# Binding a 4-Fold Beta Flower Protein: Questions about a Nanobody

The target is a 4-fold beta flower protein from Pseudomonadota; the sequence shown may be one domain of it.

Target sequence: MRAAFLMIALVTTFAPAYAAQEISLFSSSGEAVAYVAVDDDLTIYLWEGKPVAYLVPINDTEFNVFSFEGTHLGWFVSGLLRDHEGNAACAVKGAISMTNLEGLKGLKELKPLKGLKELTPLRPLFSSTWSQVPCEGLLQQ

The site combines a greasy patch on strands, including Ile23, Val36, Leu42, Leu55, Phe63 and Phe76, with more polar loops that carry Gln21, Asp39, Asp60 and Thr61. The binder is a nanobody.

Starting design: DVQLQASGGGSVQAGGSLRLSCVASQNAGGFYALGWYRQVPGSQRERVALIFAGLEEYAGSVEGRFTISRDNAKNSIYLQMNNLKPEDSAVYYCRADSRRSYWGQGTQVTVSS

The two are predicted to dock like this:
């Protein structure tokens, strides 16, 4: 009796490569801590799936960042999420020199309703200096 | 509504090049995300290239071989595909995001050994 070989083809459908557009946000240590869900109303989720913020376009390349409570958290410009001092708290892969391997993302939690947005503060001079507030800390203010 | 018209597909031998184009049917203004996806029959679409917030990202399988670009004056995005491999054969779809997401109709790329 010849043993039946189990084919590897059993795993072909578990990777849902549907049209999701998500962009990882990295801390200064190179760890992926959050991501922008471009096709989910520009929502920022923590890696474990908690929705914490969202982007509001200023133009094609620049965005305001708001919490769901309506607090302005900073700006997303040139691949960097910048705090109110103009320092970088989060970076996309292309804007940081070293990144760790990304882990599995957690399941997305339901988004809260968006609160009324506060008036956008005046933009500071942007720098390449890392913020004293870590990426996930800024996103949760 | 904005319609995206993809073109530039065709048949080439392995190692060859193709340039895909995608033109918006009218002046849609700023698209803050632009991408190219591909699909082989029986599989889901996968993203191969993206411009978001002025930055480019690529799937690992095409990095170093494919280049996405945009020409805002012509309402166009492009995909330059170099060193093509048979596994790159697929229908390629462009996508643009502003307040809404828009998809092109697709253009076939066939790479023979």
């Amino acid at each position: 009796m010849r043993a039946a070989f189990l084919m590897i083809a059993l795993v072909t459908t578990f990777a849902p490569a549907y049209a999701a557009q998500e962009i990882s946000l990295f801390s200064s240590s190179g760890e992926a801590v959050a991501y922008v869900a471009v096709d989910d109303d520009l929502t920022i989720y923590l890696w474990e799936g908690k929705p914490v913020a969202y982007l509001v376009p200023i133009n094609d390349t620049e965005f305001n960042v708001f919490s769901f409570e309506g607090t302005h958290l900073g700006w997303f410009v040139s691949g960097l999420l910048r705090d109110h001092e103009g320092n970088a708290a989060c970076a996309v892969k292309g804007a940081i020199s070293m990144t760790n391997l990304e882990g599995l993302k957690g399941l997305k939690e339901l988004k809260p309703l968006k609160g009324l947005k506060e008036l956008t503060p005046l933009r500071p001079l942007f720098s390449s200096t890392w913020s004293q507030v870590p990426c996930e800390g800024l996103l949760q203010q | 509504d904005v319609q995206l018209q993809a073109s530039g597909g065709g048949s080439v031998q392995a190692g060859g090049s193709l340039r895909l184009s995608c033109v918006a049917s009218q002046n849609a203004g700023g698209f803050y995300a632009l991408g190219w996806y591909r699909q082989v029959p029986g599989s889901q679409r996968e993203r191969v290239a993206l411009i978001f917030a002025g930055l480019e990202e690529y799937a690992g399988s095409v990095e170093g071989r494919f280049t996405i670009s945009r020409d805002n004056a012509k309402n166009s995005i492009y995909l330059q595909m170099n060193n093509l491999k048979p596994e790159d054969s697929a229908v390629y779809y462009c996508r643009a995001d502003s307040r809404r997401s828009y998809w092109g109709q697709g253009t076939q790329v066939t790479v023979s050994s």

In the starting model, the binder's Phe52 and Tyr32 sit on the greasy patch, Arg70 forms a salt bridge with the target's Asp60, and Asp97 hydrogen-bonds to the target's Gln21. The structures are models, and whether each change helps or hurts binding is likewise a computed prediction that no experiment has confirmed. Each candidate mutates the best design so far, and replaces it only if predicted to bind better.

## 1. Ala53Gly, Glu56Pro and Arg100Gly

Q: How should the candidate with Ala53Gly and Glu56Pro in CDR2 and Arg100Gly in CDR3 rank against the starting design in predicted binding?

A: Above it, so this becomes the best design so far. Ala53 packs against the target's Phe76, while Gly53 only grazes Asp60, Thr61 and Phe63. Positions 56 and 100 have no steady target contact before or after. Nearby, the binder's Phe52 gains packing on Leu55. Perhaps the smaller residue at 53 gives Phe52 more room, but the three mutations come together and none can be credited alone.

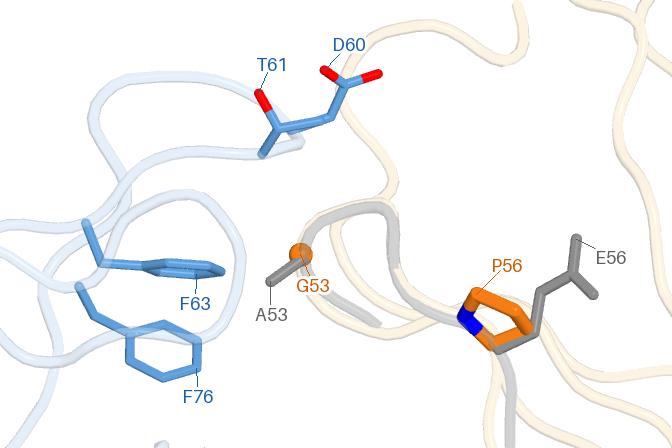
Ala53Gly and Glu56Pro in close-up, old side chains gray, new ones orange, and target residues Asp60, Thr61, Phe63 and Phe76 blue. Throughout, dashed lines are the polar contacts of just the one model drawn; a bond that most other predictions lack is treated as absent in the text.

## 2. Tyr32Phe, Gly53Leu and Arg95Leu

Q: Is the nanobody a worse binder after Tyr32Phe in CDR1, Gly53Leu in CDR2 and Arg95Leu in CDR3?

A: Yes, much worse by prediction. Before the change, Tyr32 packs on the target's Leu42, Pro57, Asp60 and Phe63, and Arg95 forms a salt bridge with Asp39 and a hydrogen bond to Tyr18. The model finds no reliable pose for the new version, so its contacts can't be read. Leucine cannot keep arginine's salt bridge, which may be part of the cost, but the mutations are not separated.

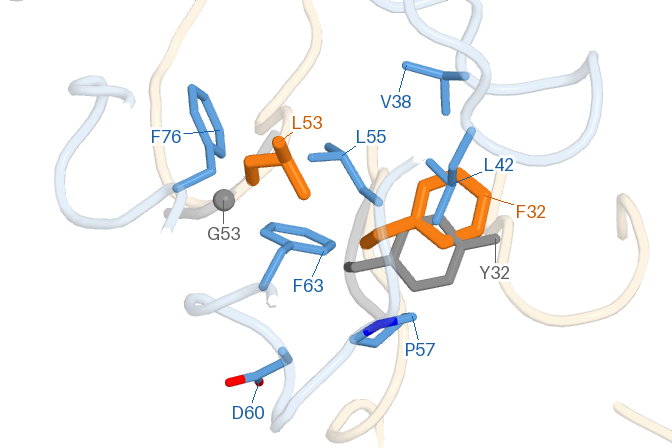
Tyr32Phe and Gly53Leu laid onto the earlier design's pose, with target residues Val38, Leu42, Leu55, Pro57, Asp60, Phe63 and Phe76.

## 3. Gly53Lys

Q: What does Gly53Lys, a single mutation in CDR2, do to predicted binding?

A: It impairs it severely. Gly53 lightly touches the target's Asp60, Thr61 and Phe63. Lysine's positive charge might be expected to suit Asp60, yet the model offers no trustworthy placement for it. The likely problem is size: a long side chain replaces none at all.

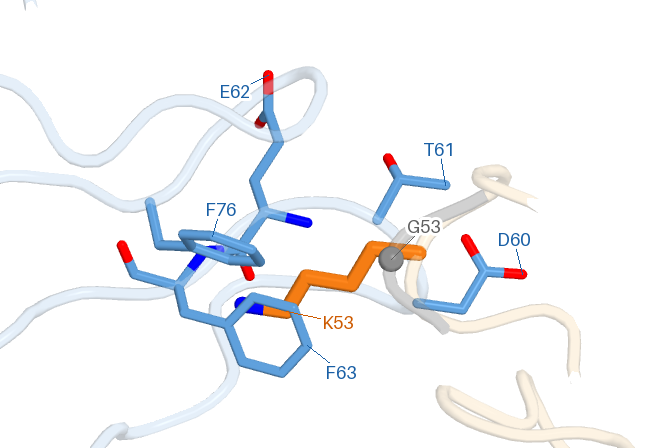
Gly53Lys laid onto the earlier design's pose, with target residues Asp60, Thr61, Glu62, Phe63 and Phe76.

## 4. Gly54Tyr

Q: Where does the candidate with Gly54Tyr, one step along CDR2, rank against the best design so far?

A: Far below it, by prediction. Gly54 makes only slight contact with the target's Asp60 and Thr61, whereas Tyr54 packs on Thr61. Elsewhere, the binder's Arg47 loses its hydrogen bond to the backbone of Glu22, and Arg95 no longer packs on Gln21. The added bulk probably costs more than its one new contact returns.

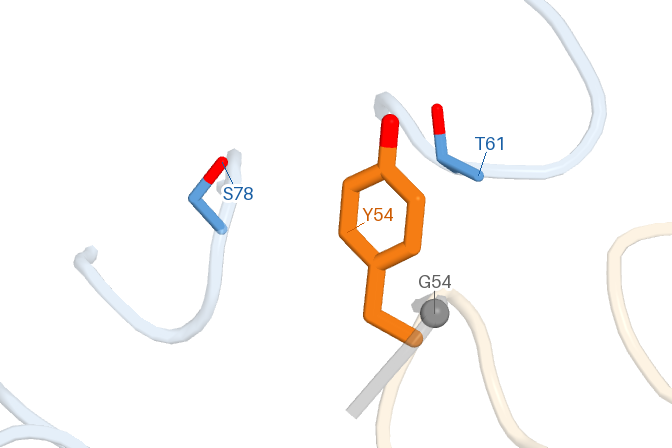
Gly54Tyr in close-up, with target residues Thr61 and Ser78.

## 5. Phe52Leu

Q: Does the nanobody bind less well after Phe52Leu, also in CDR2?

A: Yes, and the predicted loss is large. Phe52 packs on seven target residues: Ile23, Val36, Val38, Leu42, Leu55, Phe63 and Phe76. Leu52 keeps only Ile23, Val38 and Phe63. The binder's Leu50 picks up Gln21, while its Leu55 lets go of Ser78. Leucine is greasy too, but smaller and not aromatic, so it likely fills the patch less well.

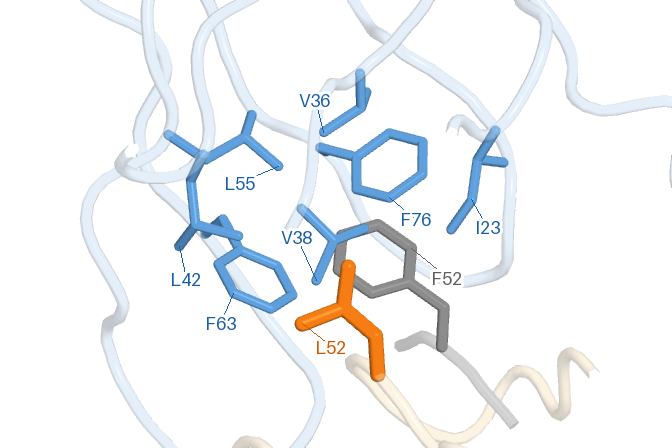
Phe52Leu in close-up, with target residues Ile23, Val36, Val38, Leu42, Leu55, Phe63 and Phe76.

## 6. Gly54Ser

Q: What is the effect of Gly54Ser, a much smaller change at position 54 than tyrosine?

A: It is predicted to impair binding, though less drastically than tyrosine does. Ser54 packs on the target's Thr61, which glycine only brushes, and the binder's Asp97 gains packing on Val38. The contacts look slightly richer, so they do not explain the decline.

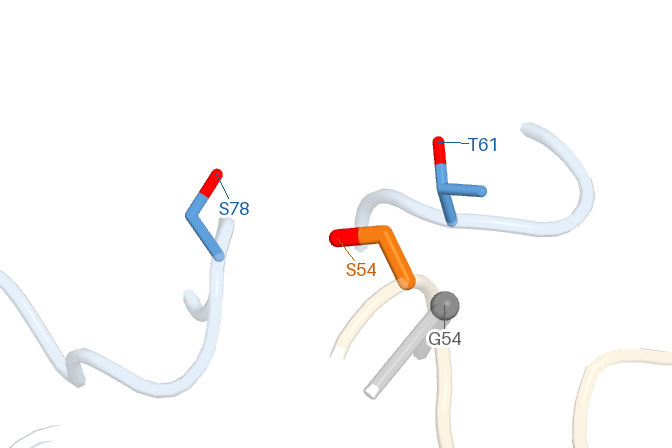
Gly54Ser in close-up, with target residues Thr61 and Ser78.

## 7. Leu50Tyr, Gly53Leu and Asp97Glu

Q: How does the candidate with Leu50Tyr and Gly53Leu in CDR2 and Asp97Glu in CDR3 rank against the best design so far?

A: Far below it in predicted binding. In the best design so far, Leu50 packs on the target's Ile23, Gly53 skims Asp60, Thr61 and Phe63, and Asp97 hydrogen-bonds to Gln21. No dependable pose emerges for the replacements. Bulk at position 53 is a plausible contributor, but this candidate cannot isolate it.

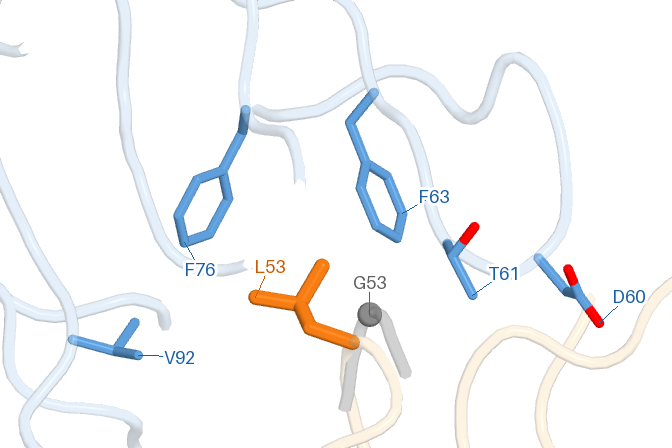
Gly53Leu in close-up, with target residues Asp60, Thr61, Phe63, Phe76 and Val92.

## 8. Gly30Arg, Tyr32Met and Phe52Leu

Q: Is this a worse binder once Gly30Arg and Tyr32Met in CDR1 join Phe52Leu in CDR2?

A: Yes, much worse, according to the prediction. Gly30 scarcely meets the target's Asp60, but Tyr32 and Phe52 both rest on the greasy patch, sharing Leu42 and Phe63. Here both aromatic rings go, and the new arrangement is too uncertain to interpret. Phe52Leu alone is already predicted to be very costly; what the other two add is unknown.

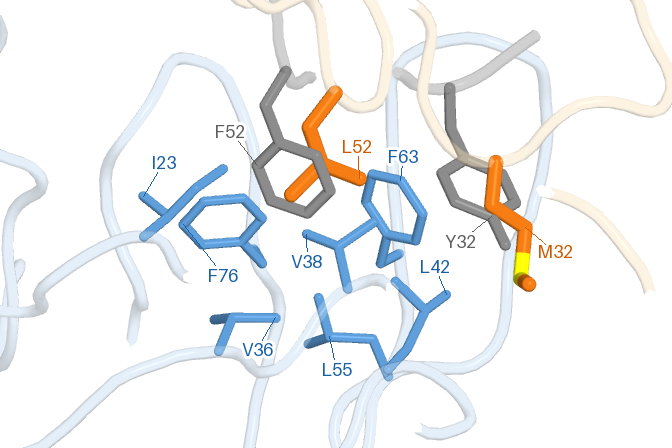
Phe52Leu and Tyr32Met in close-up, with target residues Ile23, Val36, Val38, Leu42, Leu55, Phe63 and Phe76.

## 9. Gly53Ile

Q: What does Gly53Ile do to predicted binding, given that isoleucine is greasy like much of the site?

A: It impairs it severely. Ile53 does pack on the target's Thr61, Phe63 and Phe76, and the binder's Asp97 gains Val38. But Tyr32 loses Asp60, and Phe52 loses Leu42 and Leu55. The bulkier residue seems to gain its own contacts at its neighbors' expense.

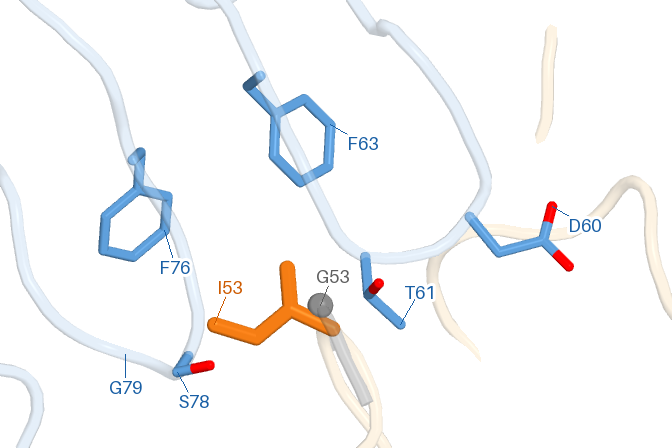
Gly53Ile in close-up, with target residues Asp60, Thr61, Phe63, Phe76, Ser78 and Gly79.

## 10. Phe31Val

Q: How should the candidate with Phe31Val, in CDR1, be ranked?

A: Level with the best design so far in predicted binding, so it is not carried forward. Both Phe31 and Val31 only graze the target's Asp60. On the target's Gln21, the binder's Leu50 gains packing while Arg95 loses it. A side chain that contributes so little contact can probably shrink without much consequence.

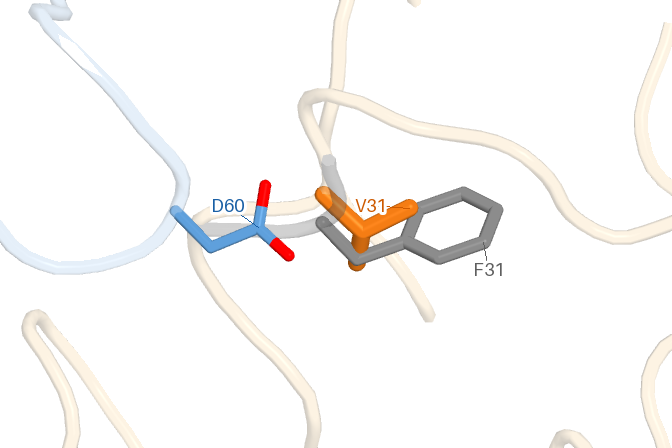
Phe31Val in close-up, with target residue Asp60.

## 11. Phe52Glu

Q: Is the nanobody a worse binder with Phe52Glu, which puts a negative charge at the center of CDR2's contacts?

A: Yes, much worse by prediction. Phe52 covers the target's Ile23, Val36, Val38, Leu42, Leu55, Phe63 and Phe76, all nonpolar. The model cannot place Glu52 with confidence. A charged side chain is a poor match for such surroundings, which likely accounts for much of the loss.

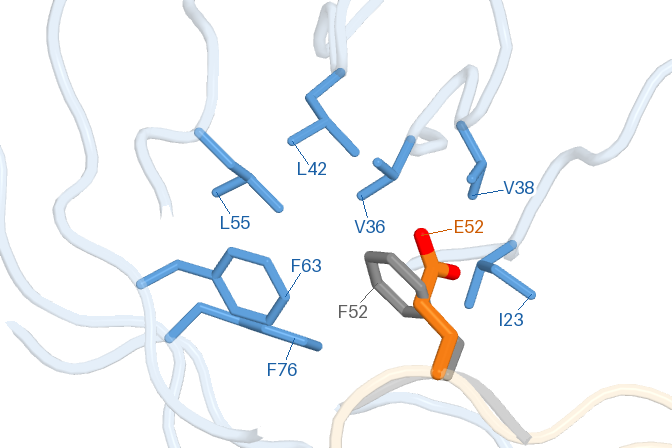
Phe52Glu laid onto the earlier design's pose, with target residues Ile23, Val36, Val38, Leu42, Leu55, Phe63 and Phe76.

## 12. Phe31Asn, Tyr32His and Arg95His

Q: What do Phe31Asn and Tyr32His in CDR1 and Arg95His in CDR3 do together?

A: They are predicted to impair binding. Asn31 gains a hydrogen bond from its backbone to the target's Asp60, and the binder's Glu57 gains packing on Ile23. Against that, His32 keeps Leu42 and Phe63 but loses Pro57 and Asp60, and His95 only brushes Gln21, without arginine's salt bridge to Asp39. Those losses probably outweigh the gains, though the shares cannot be divided.

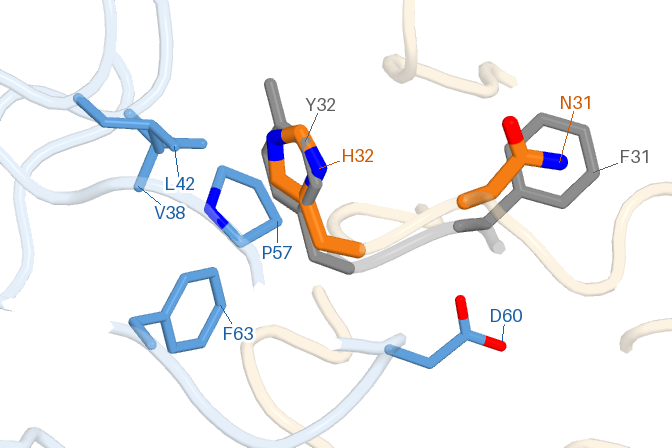
Tyr32His and Phe31Asn in close-up, with target residues Val38, Leu42, Pro57, Asp60 and Phe63.

## 13. Phe52Tyr

Q: Where does the candidate with Phe52Tyr rank, when the ring stays and only a hydroxyl is added?

A: Far below the best design so far in predicted binding. Phe52's seven nonpolar partners on the target are the same as before, but no pose for Tyr52 can be trusted. An aromatic ring alone is evidently not enough in this model; the polar hydroxyl may sit badly among greasy neighbors.

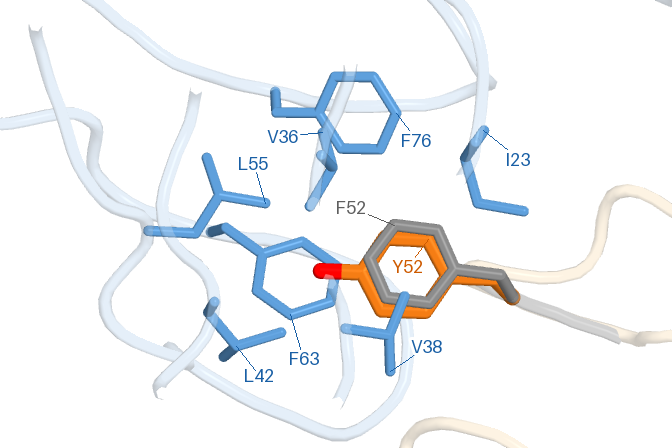
Phe52Tyr laid onto the earlier design's pose, with target residues Ile23, Val36, Val38, Leu42, Leu55, Phe63 and Phe76.

## 14. Ala33Leu

Q: Is the nanobody a worse binder after Ala33Leu in CDR1?

A: No, it is predicted to bind better, and it becomes the best design so far. Ala33 lightly touches the target's Gln21 and Val38, while Leu33 packs firmly on Val38. The surroundings shift: Gln44 gains a hydrogen bond to the backbone of Pro16, Leu50 trades Ile23 for Gln21, Arg47 loses its hydrogen bond to the backbone of Glu22, and Arg95 loses packing on Gln21. Asp97 now lies near the like-charged Asp39, which should not help. The larger greasy side chain against Val38 is the likeliest benefit.

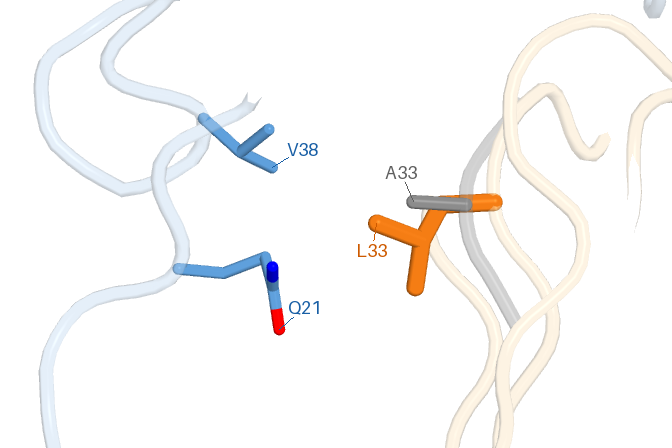
Ala33Leu in close-up, with target residues Gln21 and Val38.

## 15. Gly53Tyr

Q: What does Gly53Tyr do, now that Leu33 is in place?

A: It impairs predicted binding severely. Tyr53 itself packs on the target's Ile23, Phe76, Gly79 and Val92, Arg47 gains Gln21, and Phe52 gains Val36. Yet Phe52 loses Phe76, Gln44 loses its hydrogen bond to the backbone of Pro16, and Arg95 loses Tyr18. Once more, bulk at 53 appears to disturb contacts around it.

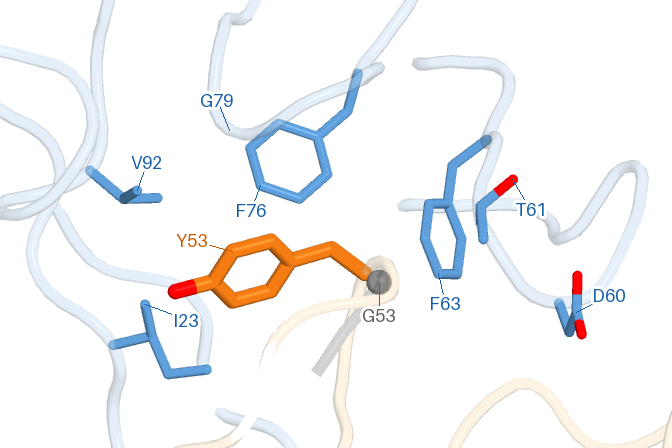
Gly53Tyr in close-up, with target residues Ile23, Asp60, Thr61, Phe63, Phe76, Gly79 and Val92.

## 16. Phe52Val, Gly54Ile and Asp97Glu

Q: How should the candidate with Phe52Val and Gly54Ile in CDR2 and Asp97Glu in CDR3 be ranked?

A: Far below the best design so far, by prediction. Phe52 packs on the target's Ile23, Val38, Leu42, Leu55, Phe63 and Phe76, Gly54 grazes Asp60 and Thr61, and Asp97 sits near Asp39. The new side chains have no reliable pose. Valine is much smaller than phenylalanine, and glutamate keeps the negative charge near Asp39; either could contribute, but the mutations are not separated.

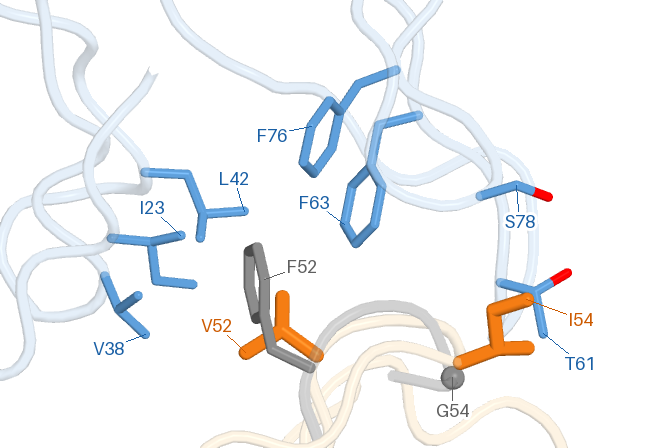
Phe52Val and Gly54Ile in close-up, with target residues Ile23, Val38, Leu42, Thr61, Phe63, Phe76 and Ser78.

## 17. Leu55Val

Q: Does Leu55Val, at the far side of CDR2, make the nanobody a worse binder?

A: No, the prediction is better binding, and this becomes the best design so far. Leu55 only skims the target's Ser78, Gly79 and Val92. Val55 packs on Ser78, Val92 and Gly94, although Phe52 gives up Val38. The smaller greasy side chain seems to fit more closely here.

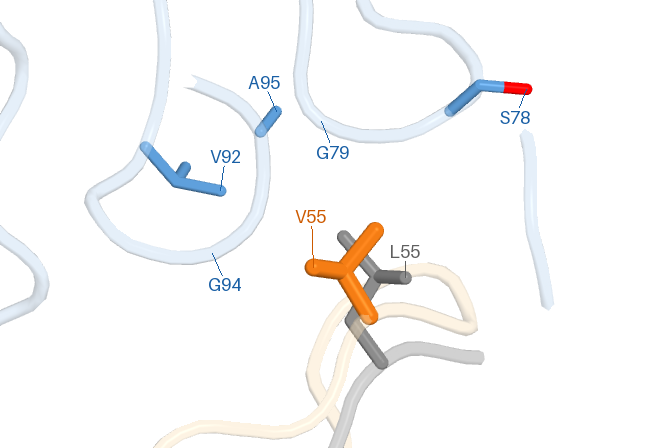
Leu55Val in close-up, with target residues Ser78, Gly79, Val92, Gly94 and Ala95.

## 18. Leu50Arg

Q: What does Leu50Arg, in CDR2, do to predicted binding?

A: It impairs it. Leu50 packs on the target's Gln21; Arg50 hydrogen-bonds to Gln21 and to the backbone of Glu22, and packs on Ile23. Leu33 also gains Gln21, and Glu57 gains Lys93. But Gln44 loses Tyr18 and Ala19, and Arg45 loses its backbone-to-backbone hydrogen bond with Ala17. The long, charged side chain may upset these framework contacts more than its own bonds repay.

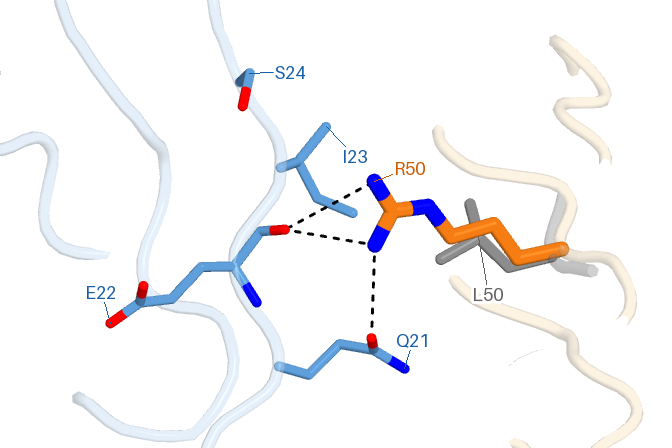
Leu50Arg in close-up, with target residues Gln21, Glu22, Ile23 and Ser24.

## The overall best design

The overall best is the candidate with Leu55Val, which also carries Ala53Gly, Glu56Pro, Arg100Gly and Ala33Leu. It is predicted to bind far better than the starting design, with a confidently modelled interface.

Final design: DVQLQASGGGSVQAGGSLRLSCVASQNAGGFYLLGWYRQVPGSQRERVALIFGGVPEYAGSVEGRFTISRDNAKNSIYLQMNNLKPEDSAVYYCRADSRGSYWGQGTQVTVSS

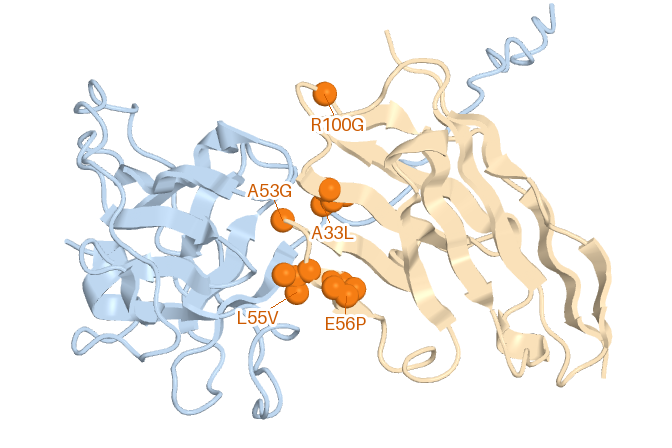
The whole final complex, target pale blue and binder pale orange, with side chains that differ from the start as orange spheres.

## What this target wants from a binder

The predictions favor phenylalanine at position 52, set against the target's Ile23, Leu42, Leu55, Phe63 and Phe76. Leucine, tyrosine and glutamate each fail badly there alone, and valine fails in company, so both size and a nonpolar surface appear to matter.

Beside it, they favor glycine at 53 and 54. Lysine, isoleucine and tyrosine at 53 are all much worse, as is tyrosine at 54, and even serine at 54 costs something. New contacts at these positions do not rescue binding in the model.

Medium-sized greasy side chains suit the surrounding positions: leucine at 33 against Val38, and valine at 55 against Ser78, Val92 and Gly94. Leucine at 50 is preferred to arginine.

Tyrosine at 32, over Leu42, Pro57, Asp60 and Phe63, and arginine at 95, paired with Asp39, look worth keeping. That advice is less certain, because every change to them came with others. Position 31 tolerates valine. Asp97, close to the like-charged Asp39, remains an open question, since only glutamate was tried there, and never alone.